Biochemist: The target is a methylated-DNA--[protein]-cysteine S-methyltransferase from Pseudomonadota, and the binder is a small designed protein.
Target sequence: MPMPPAPPVQARWIATGHPEVTVSWGWCASPVGPMLLAWIGRELVFLGFKGILSRDYAVAELRSQWPSAPLQEQAQEASRWRALVFAHNCVEPLAVCLYGSPFQLRVWQALGHIAPGTRISYGQLATRMGAPGAARAVGSAIGANPLSWLLPCHRVIRANGQLGQYRWGSRIKAQLLAAEDLACSH
Starting binder: MDIEEILDELLKEAKEKGTAEVTKDGYTYRVSLYEDEENNNGIEVVVAMKSPDGEFETLDKLYLF

Structural biologist: Every structure here is computed, and every change in binding reflects how a structure prediction model rates that variant's interface; nothing has been measured.

Biochemist: The first step is Leu62Ala. The binder's Leu62 sits on its fourth strand and packs against the target's Leu53. How does this variant stack up against the reference, the starting design, on predicted binding?

Structural biologist: Far behind it, so the reference stays. Ala62 only grazes the target's Leu53, Tyr166, Arg167 and Gly169, and the binder's Glu4 loses its packing on the target's Ser54. The likely reason is size: alanine is too small to cover the greasy surface that leucine covered.

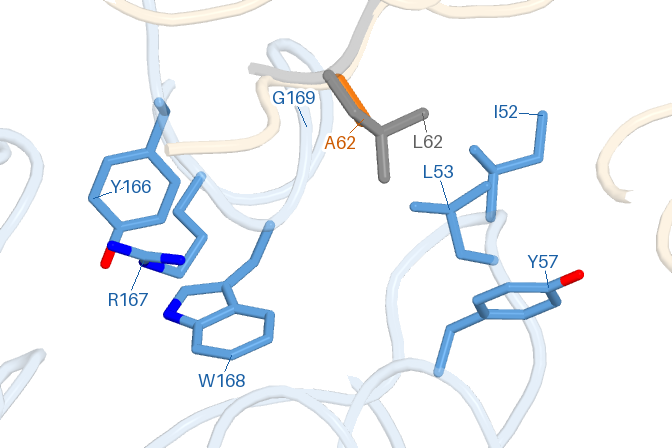
Close-up of Leu62Ala, with the old side chain gray, the new one orange and the target's residues, including Leu53, Tyr166 and Gly169, blue. These views use one predicted model apiece and draw its polar contacts as dashes; only those that persist from model to model count as bonds in the text.

Biochemist: Next is Tyr63Gln, in the loop after that strand. The binder's Tyr63 packs on the target's Gln165. Is the replacement predicted to improve or worsen binding?

Structural biologist: Improve it, so Gln63 is carried forward into a new reference. It still packs on the target's Gln165, while its side chain hydrogen-bonds to the backbone of Gly139 and its backbone pairs with that of Tyr166. The packing of the binder's Leu62 on Leu53 drops out, yet the prediction still rises. Probably a polar amide suits this exposed backbone better than a large aromatic ring.

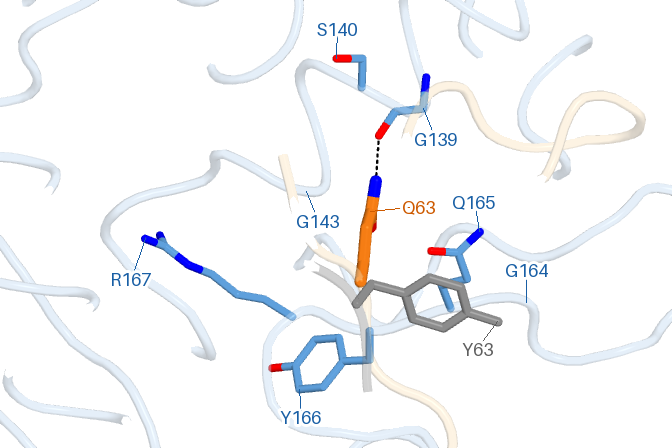
Close-up of Tyr63Gln beside the target's Gly139, Gln165 and Tyr166.

Biochemist: Now Glu4Pro, near the start of the binder's first helix. Glu4 forms a salt bridge with the target's Lys50 and packs on Leu53 and Ser54. Would losing that charge hurt how the binder is expected to stick?

Structural biologist: No, it is predicted to help, and Pro4 joins the reference. The salt bridge goes, but Pro4 keeps the packing on the target's Leu53 and Ser54, and the binder's Leu62 packs on Leu53 again. Proline is usually tolerated in the first turn of a helix, which may be why the swap is allowed; the contacts don't fully explain the gain.

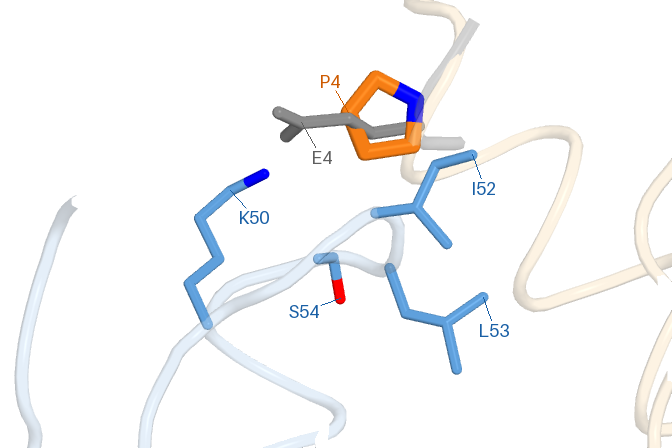
Close-up of Glu4Pro beside the target's Lys50, Leu53 and Ser54.

Biochemist: The next step is a pair, Asp8Ala/Asp60Glu. Asp8, on the first helix, hydrogen-bonds to both the side chain and the backbone of the target's Ser54. Asp60, on the fourth strand, packs on Ile52, Gly169 and Arg171 and hydrogen-bonds to Ser170 and to the backbone of Arg171. How does the double variant compare with the reference in predicted binding?

Structural biologist: Far behind it, so neither is kept. Glu60 reproduces all of Asp60's contacts, whereas Ala8 merely brushes the target's Leu53, Ser54 and Tyr57, and the binder's Val47 stops packing on Ile52. Alanine cannot replace aspartate's hydrogen bonds, so suspicion falls on position 8, but the replacements were not tried separately.

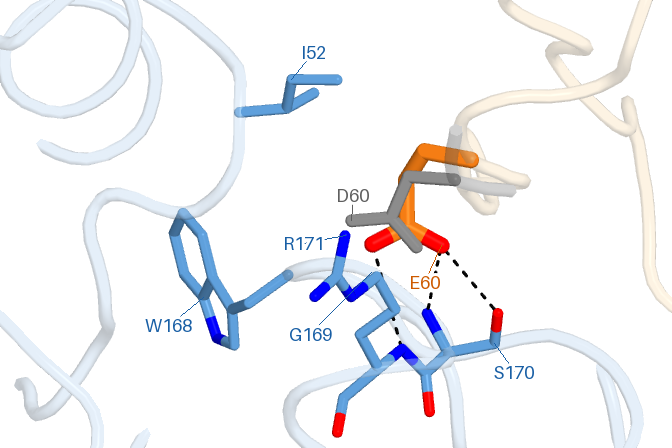
Close-up of Asp60Glu beside the target's Ile52, Gly169, Ser170 and Arg171.

Biochemist: Then Lys61Ser, also on the fourth strand. Lys61 is held by a backbone-to-backbone hydrogen bond with the target's Ser170. Does the model expect serine to improve or worsen binding?

Structural biologist: Neither; it looks neutral, and the reference stands. The backbone bond survives and Ser61's side chain adds a hydrogen bond to the target's Ser170, but the binder's Asp60 loses its own bond to that side chain. One polar contact seems to be traded for another.

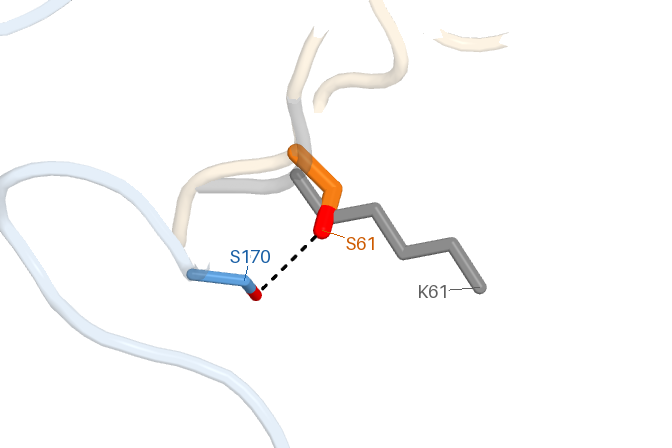
Close-up of Lys61Ser beside the target's Ser170.

Biochemist: Glu38Asp comes next, in the loop before the third strand. Glu38 forms a salt bridge with the target's Arg158. Would the shorter acid be predicted to hurt?

Structural biologist: No, there is likely no real effect, and the reference is unchanged. Asp38 keeps the salt bridge and packs on Arg158, while the binder's Asn41 now packs on Arg136. The negative charge is preserved, which probably matters more here than length.

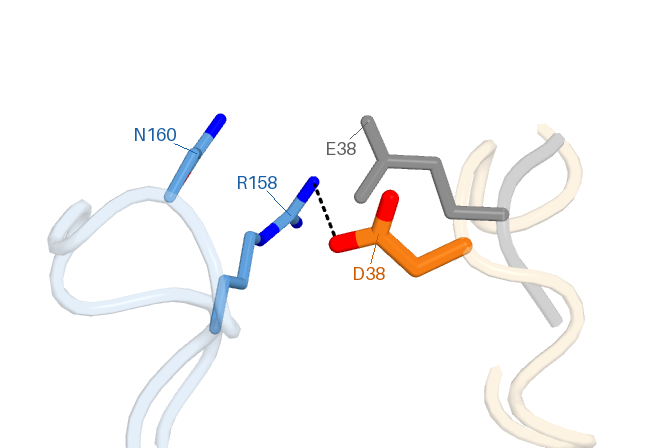
Close-up of Glu38Asp beside the target's Arg158 and Asn160.

Biochemist: Another pair, Asn40Pro/Asn41Gln, lies in the same loop. Asn40 just grazes the target's Arg136, and Asn41 has no steady contact. How does the pair stack up against the reference on predicted binding?

Structural biologist: Ahead of it, so both are carried forward. Pro40 packs on the target's Tyr122 and Ala135. Gln41 packs on Tyr122 and Gln165, and its side chain hydrogen-bonds to Tyr122 and to the backbone of Gln165. Nearby, the binder's Ile43 gains a backbone hydrogen bond to Gln165, Glu44 a salt bridge with Arg158, and Lys61 packing on Gln165. An idle stretch of loop now makes contact, though the credit can't be divided between the two.

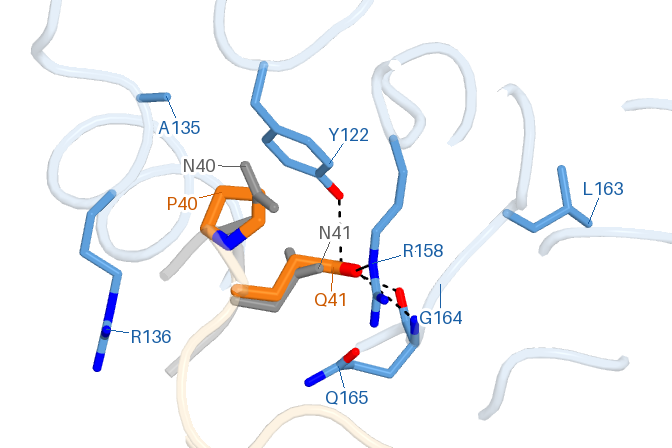
Close-up of Asn40Pro/Asn41Gln beside the target's Tyr122, Ala135, Arg158 and Gln165.

Biochemist: Back on the first helix, Glu5His. Glu5 lightly touches the target's Ser54. Is histidine predicted to improve or worsen binding?

Structural biologist: Neither; it comes out about level, and Glu5 stays in the reference. His5 packs on the target's Ser54 and hydrogen-bonds to Asp56, and the binder's Gln63 packs on Gly143. The contacts don't explain why these additions bring no predicted gain.

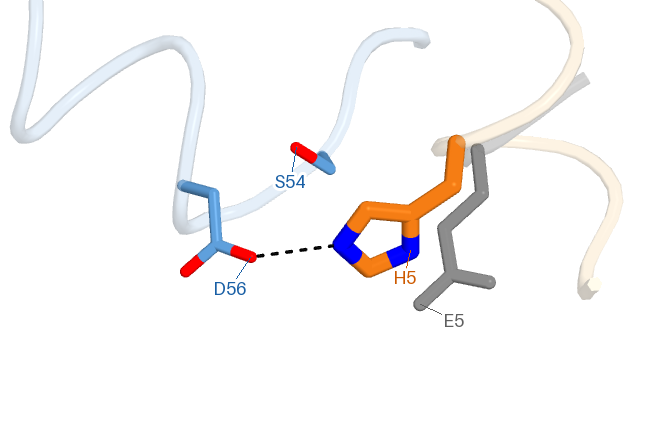
Close-up of Glu5His beside the target's Ser54 and Asp56.

Biochemist: Next, Asn39His/Lys61Ile. Asn39, in the loop, skims the target's Arg136, Arg158 and Gln165. Lys61 now packs on Gln165, and its backbone hydrogen-bonds to Tyr166 and Ser170. Would this pair be expected to hurt binding?

Structural biologist: Yes, it is predicted to hurt, and the reference holds. His39 touches only Arg136, lightly. Ile61 keeps its packing on Gln165 and its bonds to Ser170 but loses the one to Tyr166, and the binder's Ile43 loses its backbone bond to Gln165. Nothing here separates the two replacements, so the cause stays open.

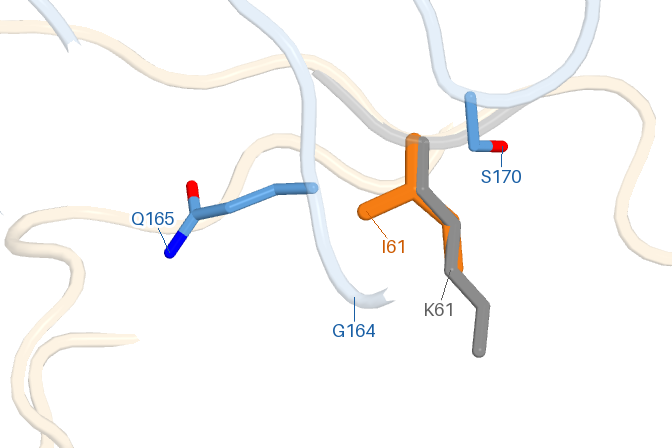
Close-up of Lys61Ile beside the target's Gly164, Gln165 and Ser170.

Biochemist: Gln41Lys revisits the loop. Gln41 packs on the target's Tyr122 and Gln165 and hydrogen-bonds to Tyr122 and to the backbone of Gln165. How does lysine compare with the reference in predicted binding?

Structural biologist: Far behind it, so Gln41 remains. Lys41 keeps those contacts and adds packing on Gly139, but its positive charge lies close to the target's Lys173. The binder also loses Ile43's bond to Gln165, Glu44's salt bridge with Arg158 and Lys61's packing on Gln165. Repulsion between like charges is the plausible reason.

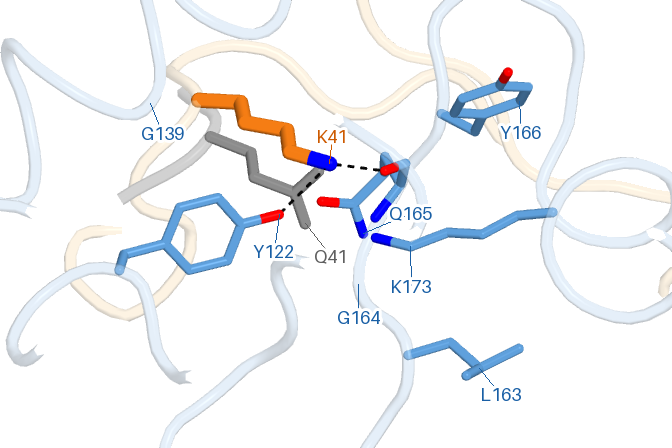
Close-up of Gln41Lys beside the target's Tyr122, Gln165 and Lys173.

Biochemist: Now Asp60Phe/Phe65Leu. Asp60 has the contacts with Ile52, Gly169, Ser170 and Arg171 described earlier, and Phe65, near the end of the chain, packs on the target's Ala144 and Arg167. Does the model expect this pair to improve or worsen binding?

Structural biologist: Worsen it, by a large margin, so the reference stays. The binder is placed differently on the target: Phe60 packs on Pro102 and Arg106, while Leu65 packs on Ile14 and its backbone hydrogen-bonds to Thr16. Phenylalanine cannot make aspartate's side-chain hydrogen bonds, which may loosen the original placement, but the share of each replacement is unknown.

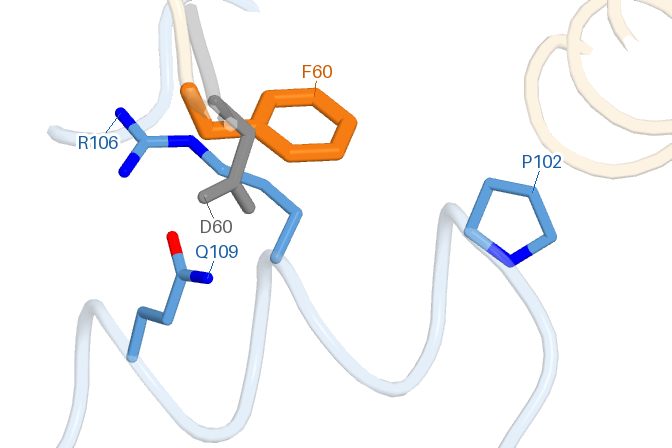
Close-up of Asp60Phe beside the target's Pro102, Arg106 and Gln109, with the old binder laid onto the new pose.

Biochemist: Gln41Asn shortens the same loop side chain, keeping its amide. Gln41 still has its contacts with the target's Tyr122 and Gln165. Would the trim be predicted to hurt?

Structural biologist: Yes, it is predicted to hurt, so Gln41 is retained. Asn41 keeps only the hydrogen bond to Tyr122. The binder's Lys61 also loses its packing on Gln165 and its backbone bond to Tyr166. Asparagine is probably too short to serve both Tyr122 and Gln165.

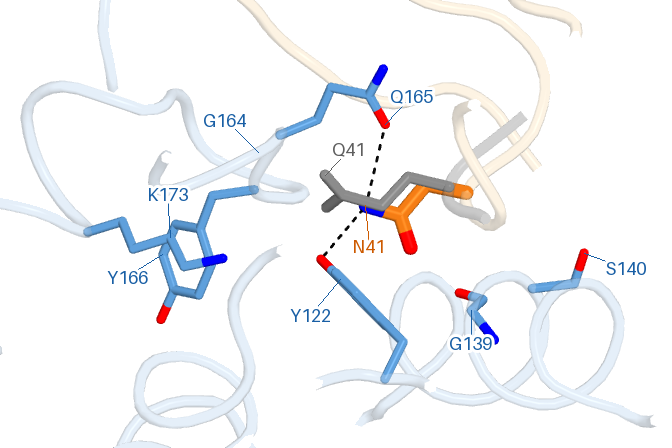
Close-up of Gln41Asn beside the target's Tyr122, Gln165 and Lys173.

Biochemist: One residue along is Gly42Ala. Gly42 comes just within reach of the target's Arg136 and Gln165. How does the variant stack up against the reference on predicted binding?

Structural biologist: Behind it, so Gly42 stays. Ala42 has no steady contact, and the binder loses Glu44's salt bridge with Arg158 and Lys61's backbone bond to Tyr166. Glycine has a backbone freedom that alanine lacks, and the loop may depend on it.

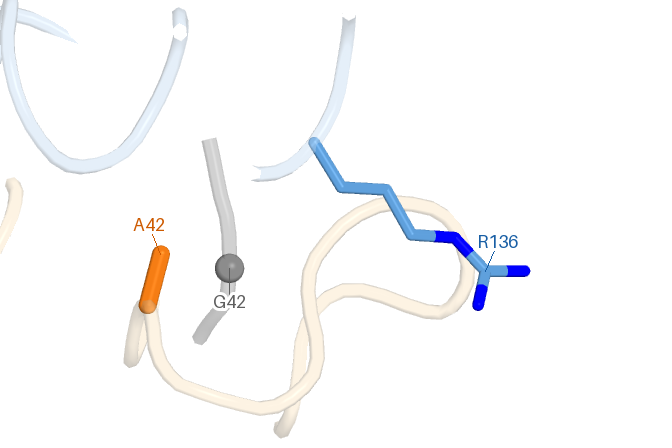
Close-up of Gly42Ala beside the target's Arg136.

Biochemist: And Gly42Phe, at the same position, where glycine makes only those faint contacts? Is it predicted to improve or worsen binding?

Structural biologist: Worsen it, by a large margin; the reference is unchanged. Phe42 packs on the target's Gly139 and Ser140, and the binder's Asp36 gains a salt bridge with Arg158 and a hydrogen bond to Gln165. But Pro40 no longer packs on Tyr122 and Ala135, and Gln41 loses its bond to Tyr122. The bulky ring probably pushes its neighbors out of place.

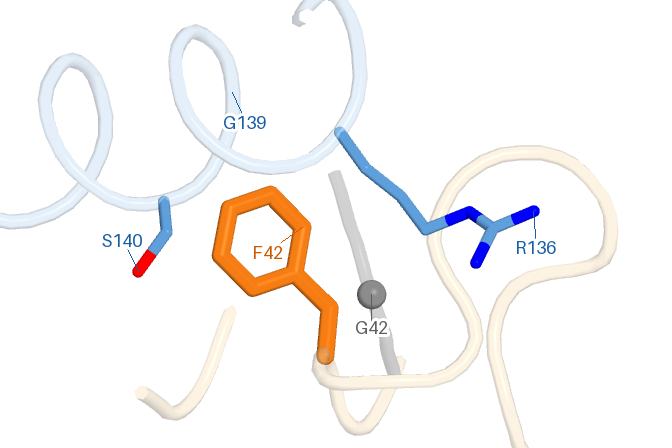
Close-up of Gly42Phe beside the target's Arg136, Gly139 and Ser140.

Biochemist: Lys61Tyr returns to the fourth strand, where Lys61 packs on the target's Gln165 and its backbone bonds to Tyr166 and Ser170. Would tyrosine be expected to hurt?

Structural biologist: No, likely no real effect, so Lys61 stays. Tyr61 packs on Gln165 and Ser170 and keeps the bonds to Ser170, but loses the one to Tyr166, and the binder's Gln63 stops packing on Gln165. That Tyr166 bond was also lost with Asn39His/Lys61Ile, so its loss alone doesn't explain that pair's poorer prediction.

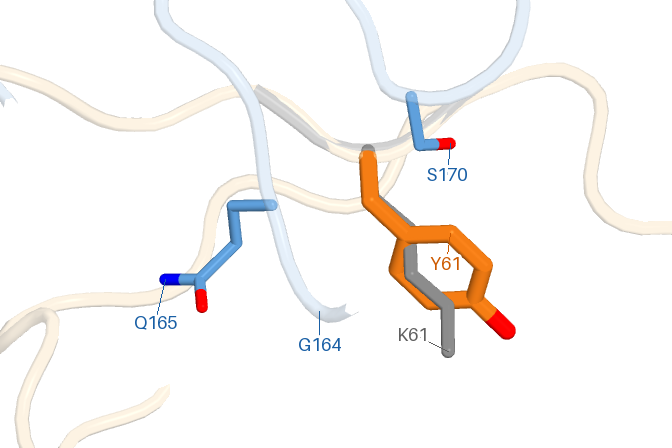
Close-up of Lys61Tyr beside the target's Gly164, Gln165 and Ser170.

Biochemist: Which design ends up as the overall best?

Structural biologist: The reference carrying Glu4Pro, Asn40Pro, Asn41Gln and Tyr63Gln. It is predicted to bind far better than the starting design, and the model is confident in its interface, though whether it really binds is unknown.
Final binder: MDIPEILDELLKEAKEKGTAEVTKDGYTYRVSLYEDEENPQGIEVVVAMKSPDGEFETLDKLQLF

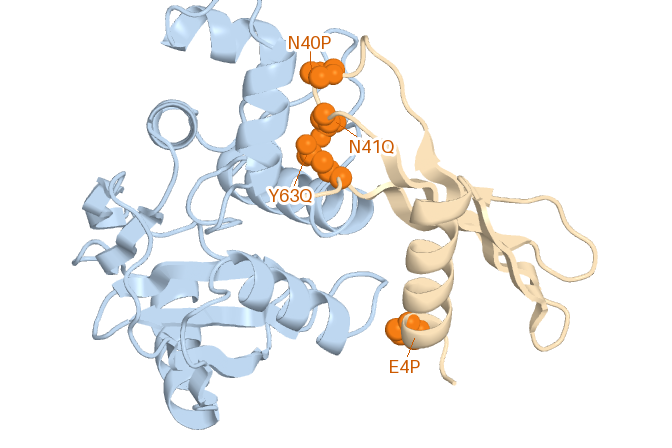
The whole final complex, target pale blue and binder pale orange, with the side chains that differ from the start as orange spheres.

Biochemist: So what does this target want from a binder?

Structural biologist: On the helix, the predictions favor proline at position 4, against the target's Leu53 and Ser54, and probably aspartate at 8, bonding to Ser54. Position 5 looks tolerant.

On the fourth strand, they favor a full-sized greasy residue at 62. An acid at 60 keeps the bonds around Ser170 and Arg171, and phenylalanine there is best avoided, though it was only tried alongside another change. Position 61 holds on largely through its backbone and accepts serine or tyrosine; isoleucine remains uncertain. At 63, glutamine is favored over tyrosine.

In the loop, position 41 wants a side chain that is both neutral and long enough to reach the target's Tyr122 and Gln165: lysine brings unwelcome charge near Lys173, and asparagine falls short. Proline at 40 came only together with Gln41, so its own value is unproven. Glycine at 42 is best left alone, and an acid at 38 suits Arg158. The broader lesson is that a new contact is no guarantee of a better prediction, especially if it disturbs its neighbors.